# Swapping side chains on a minibinder against a PTS IIA component

The target is the PTS system IIA component (Fru family) from Dielma fastidiosa.

Target sequence: MKLTDVTNEKLVMIDTEFNSKEECIDALCERLAQAGKIKNIDDFKQAVREREDLCSTYCTMEIAIPHGITSTVLSSSLCFLKNKQCFDWDGDGETPVRYLFLIAVSGDNHTGENNEHMAILSKIATLTIEDDFRAALADLKSADEFINLLNGIEKEN

Starting minibinder sequence: MKKMSEEDKKIFKESEKYIKKISKLRSEGASDEEIKKEIKDLLRVLGIKDEKKIEEIVSNDLETALKILREYYAKVWAGKQLSVGIPGF

Predicted structure:
């Protein structure tokens, strides 16, 4: 499975000025709804919030990977957001986040969705600890550049 | 639940310390041995208890050891994120 199969430039926001987890998640959920990826935005937001409350999705290196699995997701999708500044993800002064990878996963277990969910999470987590990937994120100036970055990485595999 | 979230956060916060140190050492041209010392510590933070396994990993050349480390990190993090609704196996 390729990451570029589950994202596109409409699901990417660059140079945002949000100050909280909620603002960022809300903005990306609006993108998912506008792109026809979810039926009920409030149901999806709640799924993401409930998941986050069980275990923070802070992933080190100014990155968080919030996600939700619910039947309101029509097709599994990856969103990305690069904020201009860091903000305190968990309100503890120890979880600075600038980059979000929001993952929406369909709740249909009959298609092997859990394996796809693991694959997406694992791919993102592996990339976040690579110096070259983080440098590329810091240099992003547009949504198209993010898509091109992912295409370049996946061609090498 | 709240305790588990705090414990997981500590693991990944501590992991960040080592990831940053490894990144800095590599950019400065540090020796393979110096970088491998930090790789070993990070593997321990990620929950590998078997010292023979840790030594096996770092007995590889540096780039192979780093690849294995990144795979362990990703599996541990993703596994903890996917454990919701799945028993501890």
């Amino acid at each position: 499975m390729k990451l570029t199969d589950v994202t596109n430039e409409k699901l990417v926001m660059i140079d945002t000025e949000f100050n909280s987890k909620e603002e960022c998640i809300d903005a990306l959920c609006e993108r998912l709804a506008q792109a026809g990826k979810i039926k009920n935005i409030d149901d999806f937001k709640q799924a993401v919030r409930e998941r986050e409350d069980l275990c923070s999705t802070y992933c080190t290196m100014e990155i968080a990977i919030p996600h939700g699995i619910t039947s309101t997701v029509l097709s599994s999708s990856l969103c990305f957001l690069k904020n201009k500044q860091c903000f305190d993800w968990d309100g503890d002064g120890e979880t600075p986040v600038r980059y979000l990878f929001l993952i929406a996963v369909s709740g249909d277990n009959h298609t092997g969705e859990n394996n796809e969910h693991m694959a997406i999470l694992s791919k993102i987590a592996t990339l976040t600890i690579e110096d070259d990937f983080r440098a590329a994120l810091a240099d992003l100036k547009s949504a198209d550049e993010f898509i091109n970055l992912l295409n370049g990485i996946e061609k090498e595999n | 639940m709240k305790k588990m979230s705090e414990e997981d956060k500590k693991i990944f916060k501590e992991s960040e310390k080592y990831i940053k140190k490894i990144s800095k050492l590599r950019s400065e041209g540090a020796s393979d041995e110096e970088i491998k010392k930090e790789i070993k510590d990070l593997l321990r933070v990620l929950g590998i208890k078997d010292e023979k396994k840790i030594e096996e990993i770092v007995s590889n050349d540096l780039e192979t050891a780093l690849k294995i480390l990144r795979e362990y990190y990703a599996k541990v993090w993703a596994g903890k994120q996917l454990s919701v609704g799945i028993p501890g196996f």

All structures and outcomes here are computed predictions, not measurements, and real binding may differ.

## Design 1: phenylalanine in place of Tyr73

With phenylalanine in place of Tyr73 on its fourth helix, the binder scores far above the starting design. The starting sequence has no reliable placement on the target, whereas this one docks with Phe73 against the target's Cys59 and Ile129. The swap removes only a hydroxyl, which suggests that a polar group is costly to bury in this nonpolar patch, or has no room there. This design becomes the template, the sequence on which new swaps are made.

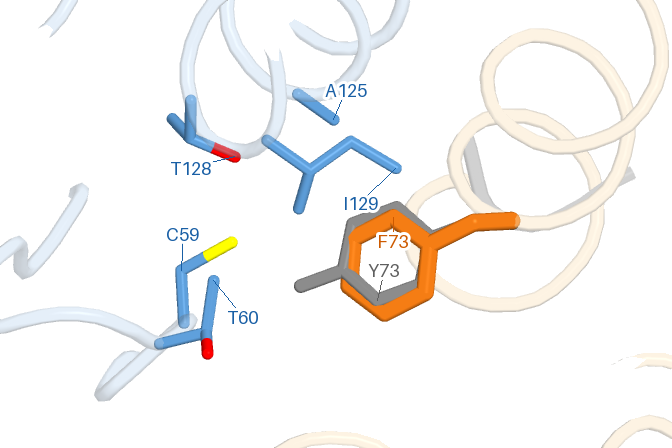
Phenylalanine (orange) in place of Tyr73 (gray), with target residues including Cys59, Ala125 and Ile129 in blue. Throughout, dashed lines are the polar contacts of just the one model drawn; a bond that most other predictions lack is treated as absent in the text.

## Design 2: leucine in place of Gln81

Leucine in place of Gln81, further along helix 4, is predicted to destabilize the complex greatly. The glutamine hydrogen bonds to the target's Arg51 through both backbone and side chain, and rests against His67. Leucine's side chain cannot form hydrogen bonds, a likely reason why the binder is no longer placed with confidence. Gln81 stays.

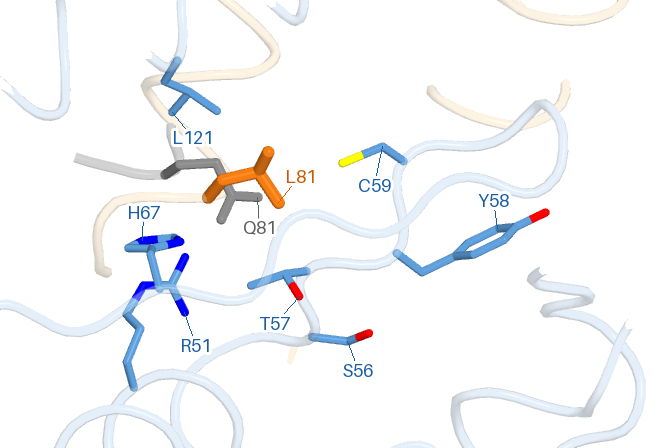
Leucine in place of Gln81, near the target's Arg51, Thr57 and His67.

## Design 3: leucine in place of Phe73

A design with leucine in place of Phe73 ranks far worse than the template. The ring's packing against the target's Cys59 and Ile129 gives way to an uncertain docking. Leucine is also nonpolar, so hydrophobic character alone seems insufficient here, and Phe73 is kept.

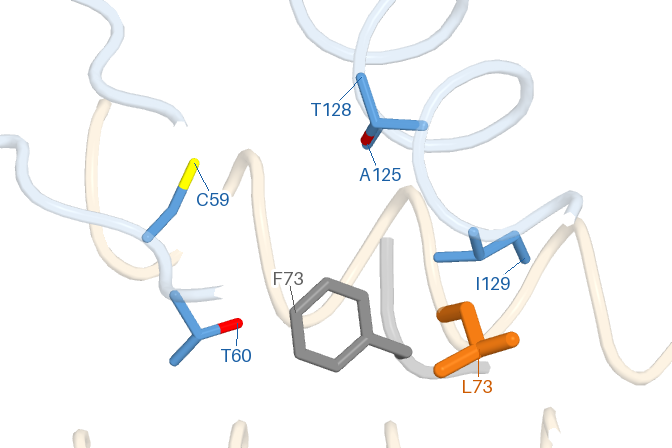
Leucine in place of Phe73, beside the target's Cys59, Ala125 and Ile129.

## Design 4: tyrosine in place of Glu16

On helix 1, tyrosine in place of Glu16 is predicted to be strongly deleterious. The glutamate lies against a target loop, hydrogen bonding to Tyr58, Thr60 and the backbone of Met61. A bulky phenol probably cannot reproduce the bonds of a compact carboxylate, and no convincing complex emerges. The template retains Glu16.

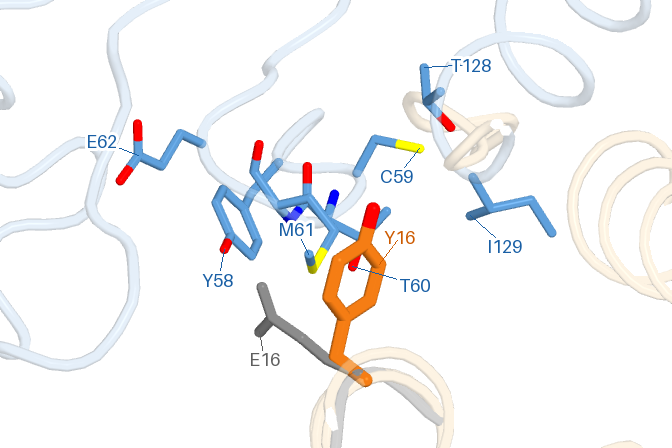
Tyrosine in place of Glu16, laid onto the template's pose by the target's Tyr58, Thr60 and Met61.

## Design 5: glutamate in place of Ser23

Glutamate in place of Ser23, also on helix 1, scores far below the template. Serine's hydroxyl hydrogen bonds to the target's Asp131 and Arg134, while the variant has no dependable binding position. A longer, negative side chain may be repelled by Asp131, despite the arginine nearby. The swap is dropped.

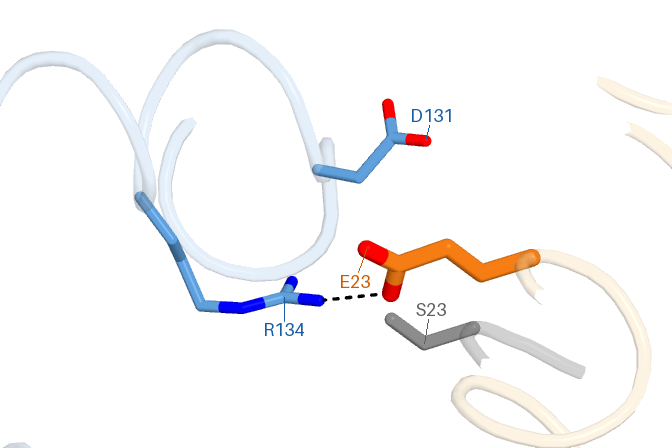
Glutamate in place of Ser23, with the target's Asp131 and Arg134.

## Design 6: glutamate in place of Lys20

Putting glutamate in place of Lys20 is predicted to destabilize the complex severely. This helix 1 lysine leans on the target's Met61, and without it the binder's placement becomes doubtful. Lysine's long hydrocarbon stem may suit methionine better than a carboxylate does, though the charge reversal could also matter. Lys20 remains.

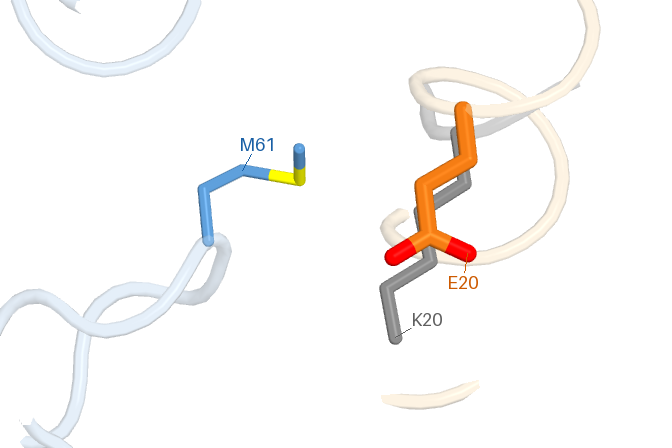
Glutamate in place of Lys20, next to the target's Met61.

## Design 7: glutamate in place of Arg70

The binder ranks far worse with glutamate in place of Arg70 on helix 4. Arginine lies along the target's Ile129 and Glu130, but the variant finds no clear way to dock. The swap shortens the side chain and would bring a negative charge toward Glu130, either of which could be costly. The template is unchanged.

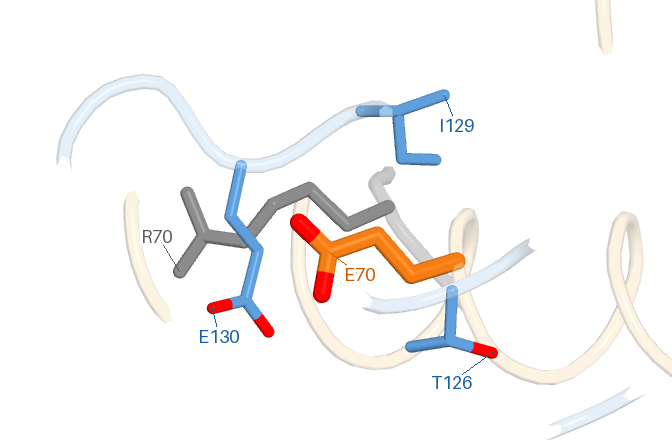
Glutamate in place of Arg70, near the target's Thr126, Ile129 and Glu130.

## Design 8: alanine in place of Val84

Alanine in place of Val84, toward the end of helix 4, is predicted to be beneficial. Valine touches the target's Arg51, Leu54 and Cys55, whereas alanine reaches only Cys55. The reduced contact does not explain the gain; alanine's stronger preference for a helix, or relief of crowding, might. This design, carrying Phe73 and Ala84, is the new template.

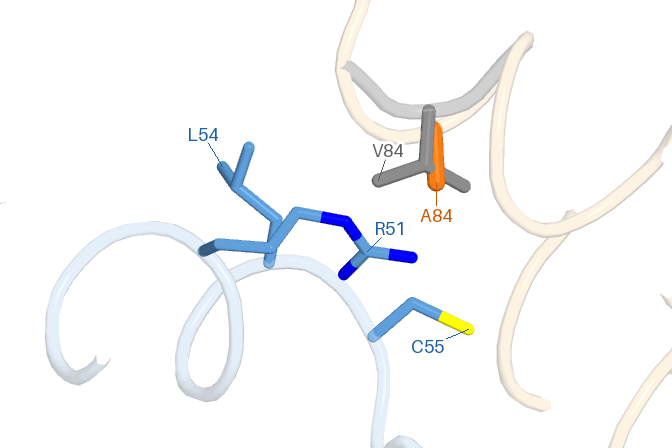
Alanine in place of Val84, with the target's Arg51, Leu54 and Cys55.

## Design 9: arginine in place of Gly79

Arginine in place of Gly79 on helix 4 is predicted to be neutral. Both residues only graze the target's Met118, so the added bulk and charge probably sit mostly in solvent. The template keeps its glycine.

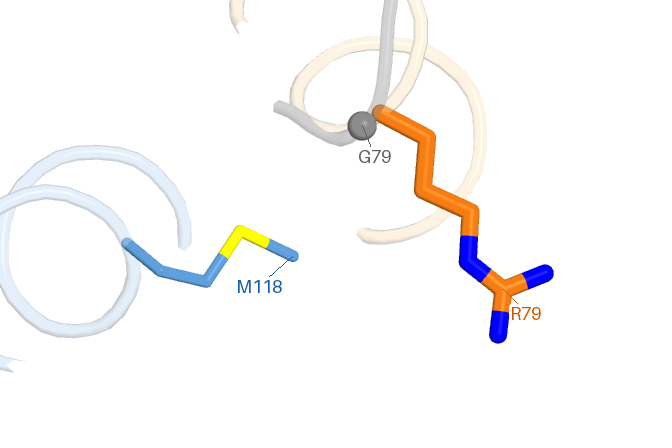
Arginine in place of Gly79, near the target's Met118.

## Design 10: methionine in place of Phe73

With methionine in place of Phe73, the design scores far below the template. Phenylalanine sits against the target's Cys59 and Ile129, while methionine leaves the docking unresolved. Taken with tyrosine and leucine, this flexible replacement suggests that the patch prefers a flat, rigid ring with no polar tip. Phe73 stays.

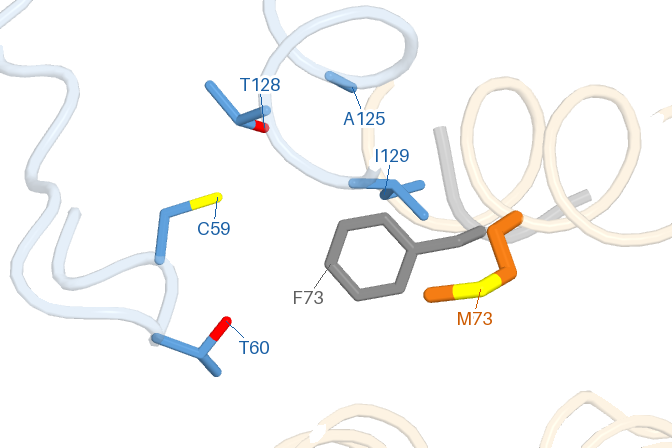
Methionine in place of Phe73, among the target's Cys59, Ala125 and Ile129.

## Design 11: histidine in place of Arg70

Histidine in place of Arg70 is predicted to be highly deleterious. It still contacts the target's Ile129 and Glu130, but elsewhere the binder's Glu16 loses its hydrogen bond to the target's Thr60. Shorter and mostly uncharged, histidine may complement Glu130 less well and shift how the binder sits. The swap is not carried forward.

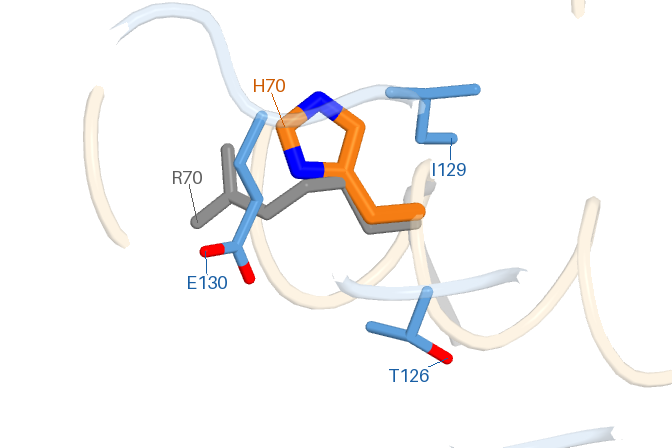
Histidine in place of Arg70, beside the target's Thr126, Ile129 and Glu130.

## Design 12: asparagine in place of Ser23

A binder with asparagine in place of Ser23 ranks far worse. Serine hydrogen bonds to the target's Asp131 in the current template, whereas asparagine merely rests against it. The bond from the binder's Glu16 to the target's Thr60 also disappears. As with glutamate, a larger polar group seems unable to match the small hydroxyl's geometry, and Ser23 is retained.

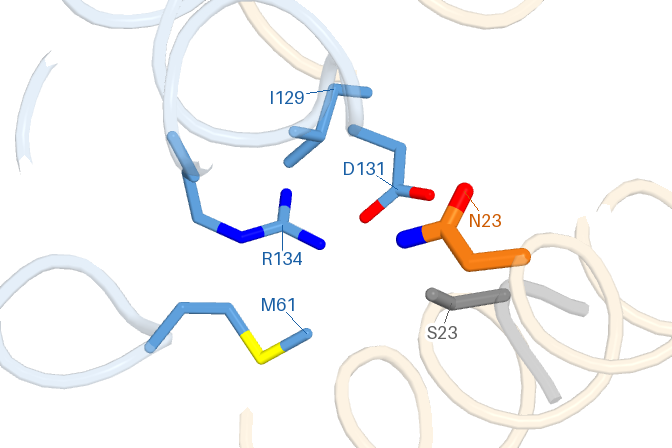
Asparagine in place of Ser23, with the target's Met61, Ile129, Asp131 and Arg134.

## Design 13: leucine in place of Gln81, alongside Ala84

Leucine in place of Gln81, now on the template containing Ala84, is again predicted to destabilize the complex greatly. Here glutamine hydrogen bonds to the target's Arg51 and the backbone of Ser56, and fits against Thr57 and His67. Leucine yields no trustworthy arrangement, so the need for a polar side chain appears to hold with either valine or alanine at binder position 84. Gln81 is kept.

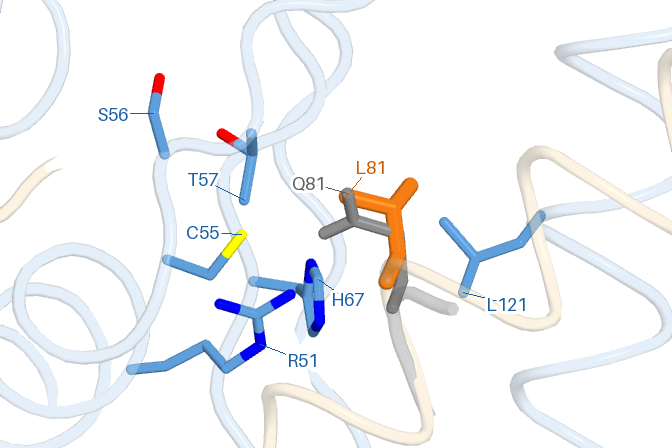
Leucine in place of Gln81, by the target's Arg51, Ser56, Thr57 and His67.

## Design 14: glycine in place of Ala74

Glycine in place of Ala74 on helix 4 is predicted to stabilize the complex greatly. Alanine presses against the target's Ser122, Ala125 and Thr126, which glycine hardly reaches. Meanwhile, the binder's Arg70 gains a backbone hydrogen bond to Thr126 and its Phe73 gains contact with Ala125, although its Ala84 parts from the target's Cys55.

Glycine usually weakens a helix, but removing the methyl group here plausibly lets the binder and target helices approach more closely. Gly74 joins Phe73 and Ala84 in the template.

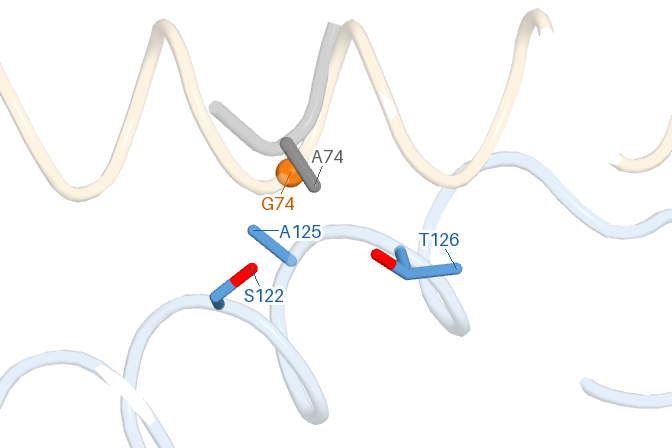
Glycine in place of Ala74, with the target's Ser122, Ala125 and Thr126.

## Design 15: lysine in place of Arg70

The design with lysine in place of Arg70 is inferior by the score. Lysine preserves the positive charge, the backbone bond to the target's Thr126 and the contacts with Ile129 and Glu130. Elsewhere, the binder's Ala84 regains the target's Cys55, but its Glu16 loses a hydrogen bond to Tyr58 and packing against Thr60, and its Gln81 separates from Thr57. Arginine's shape may therefore help to seat the whole binder, and it stays.

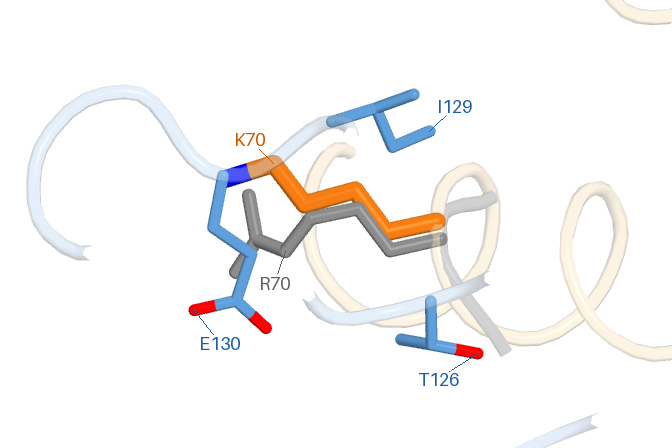
Lysine in place of Arg70, near the target's Thr126, Ile129 and Glu130.

## Design 16: tyrosine in place of Leu82

Tyrosine in place of Leu82 on helix 4 ranks far worse than the template. Leucine nestles against the target's His117, Met118 and Leu121, while the tyrosine variant cannot be positioned reliably. This largely nonpolar surface probably accommodates a longer, hydroxyl-tipped ring poorly. Leu82 remains.

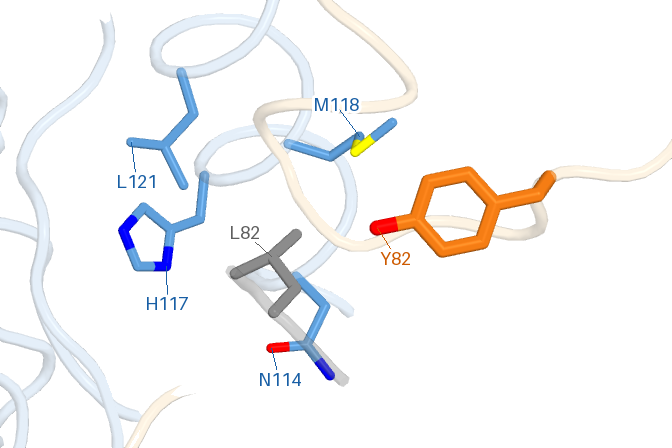
Tyrosine in place of Leu82, laid onto the template's pose by the target's His117, Met118 and Leu121.

## Design 17: arginine in place of Lys75

Arginine in place of Lys75 on helix 4 scores about level with the template. Either side chain only brushes the target's Met118 and Ser122, and the charge is conserved, so the target likely sees little difference. The swap is not adopted.

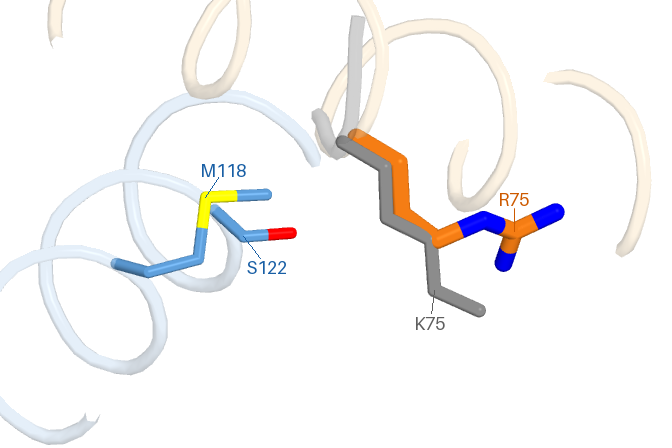
Arginine in place of Lys75, near the target's Met118 and Ser122.

## The resulting binder

Design 14 is the best overall, with phenylalanine in place of Tyr73, glycine in place of Ala74 and alanine in place of Val84. It ranks far better than the start, and its interface is predicted with confidence.

Final sequence: MKKMSEEDKKIFKESEKYIKKISKLRSEGASDEEIKKEIKDLLRVLGIKDEKKIEEIVSNDLETALKILREYFGKVWAGKQLSAGIPGF

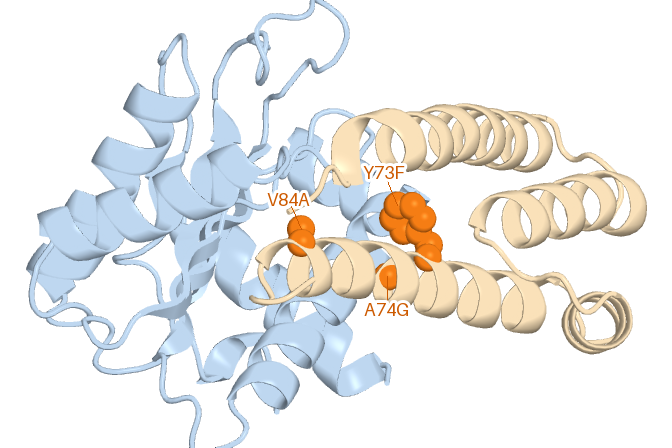
The whole final complex, with the target pale blue, the binder pale orange and the changed residues Phe73, Gly74 and Ala84 as orange spheres.

## What this target wants from a binder

The predictions favor a closely fitting, mostly nonpolar face on the binder's helix 4. Position 73 calls for phenylalanine against the target's Cys59, Thr60, Ala125 and Ile129, with glycine beside it at 74. Leucine at 82 suits the target's His117, Met118 and Leu121. The binder's Trp77 covers the target's Thr57, Cys59, Ile65, Leu121 and Ala125, and its Ala78 meets Met118, Leu121 and Ser122, though no swap tests either. Alanine is preferred to valine at 84, while the peripheral positions 75 and 79 accept arginine without benefit.

Around this core, the predictions favor particular polar residues: glutamine at 81 for the target's Arg51 and Ser56 backbone, and arginine at 70 along Ile129 and Glu130. On helix 1, they favor glutamate at 16 for the target loop from Tyr58 to Met61, lysine at 20 against Met61 and serine at 23 for Asp131. The binder's untested Ile19 adds packing against Met61 and Ile129.

The predictions argue against glutamate at binder positions 20, 23 and 70, larger side chains at 16, 23 and 82, and leucine at 81. They also disfavor seemingly mild choices: tyrosine, leucine or methionine at 73, and lysine or histidine at 70. Every beneficial swap here removes atoms, which suggests trimming whatever holds the surfaces apart while preserving the aromatic core and the hydrogen bonds around it.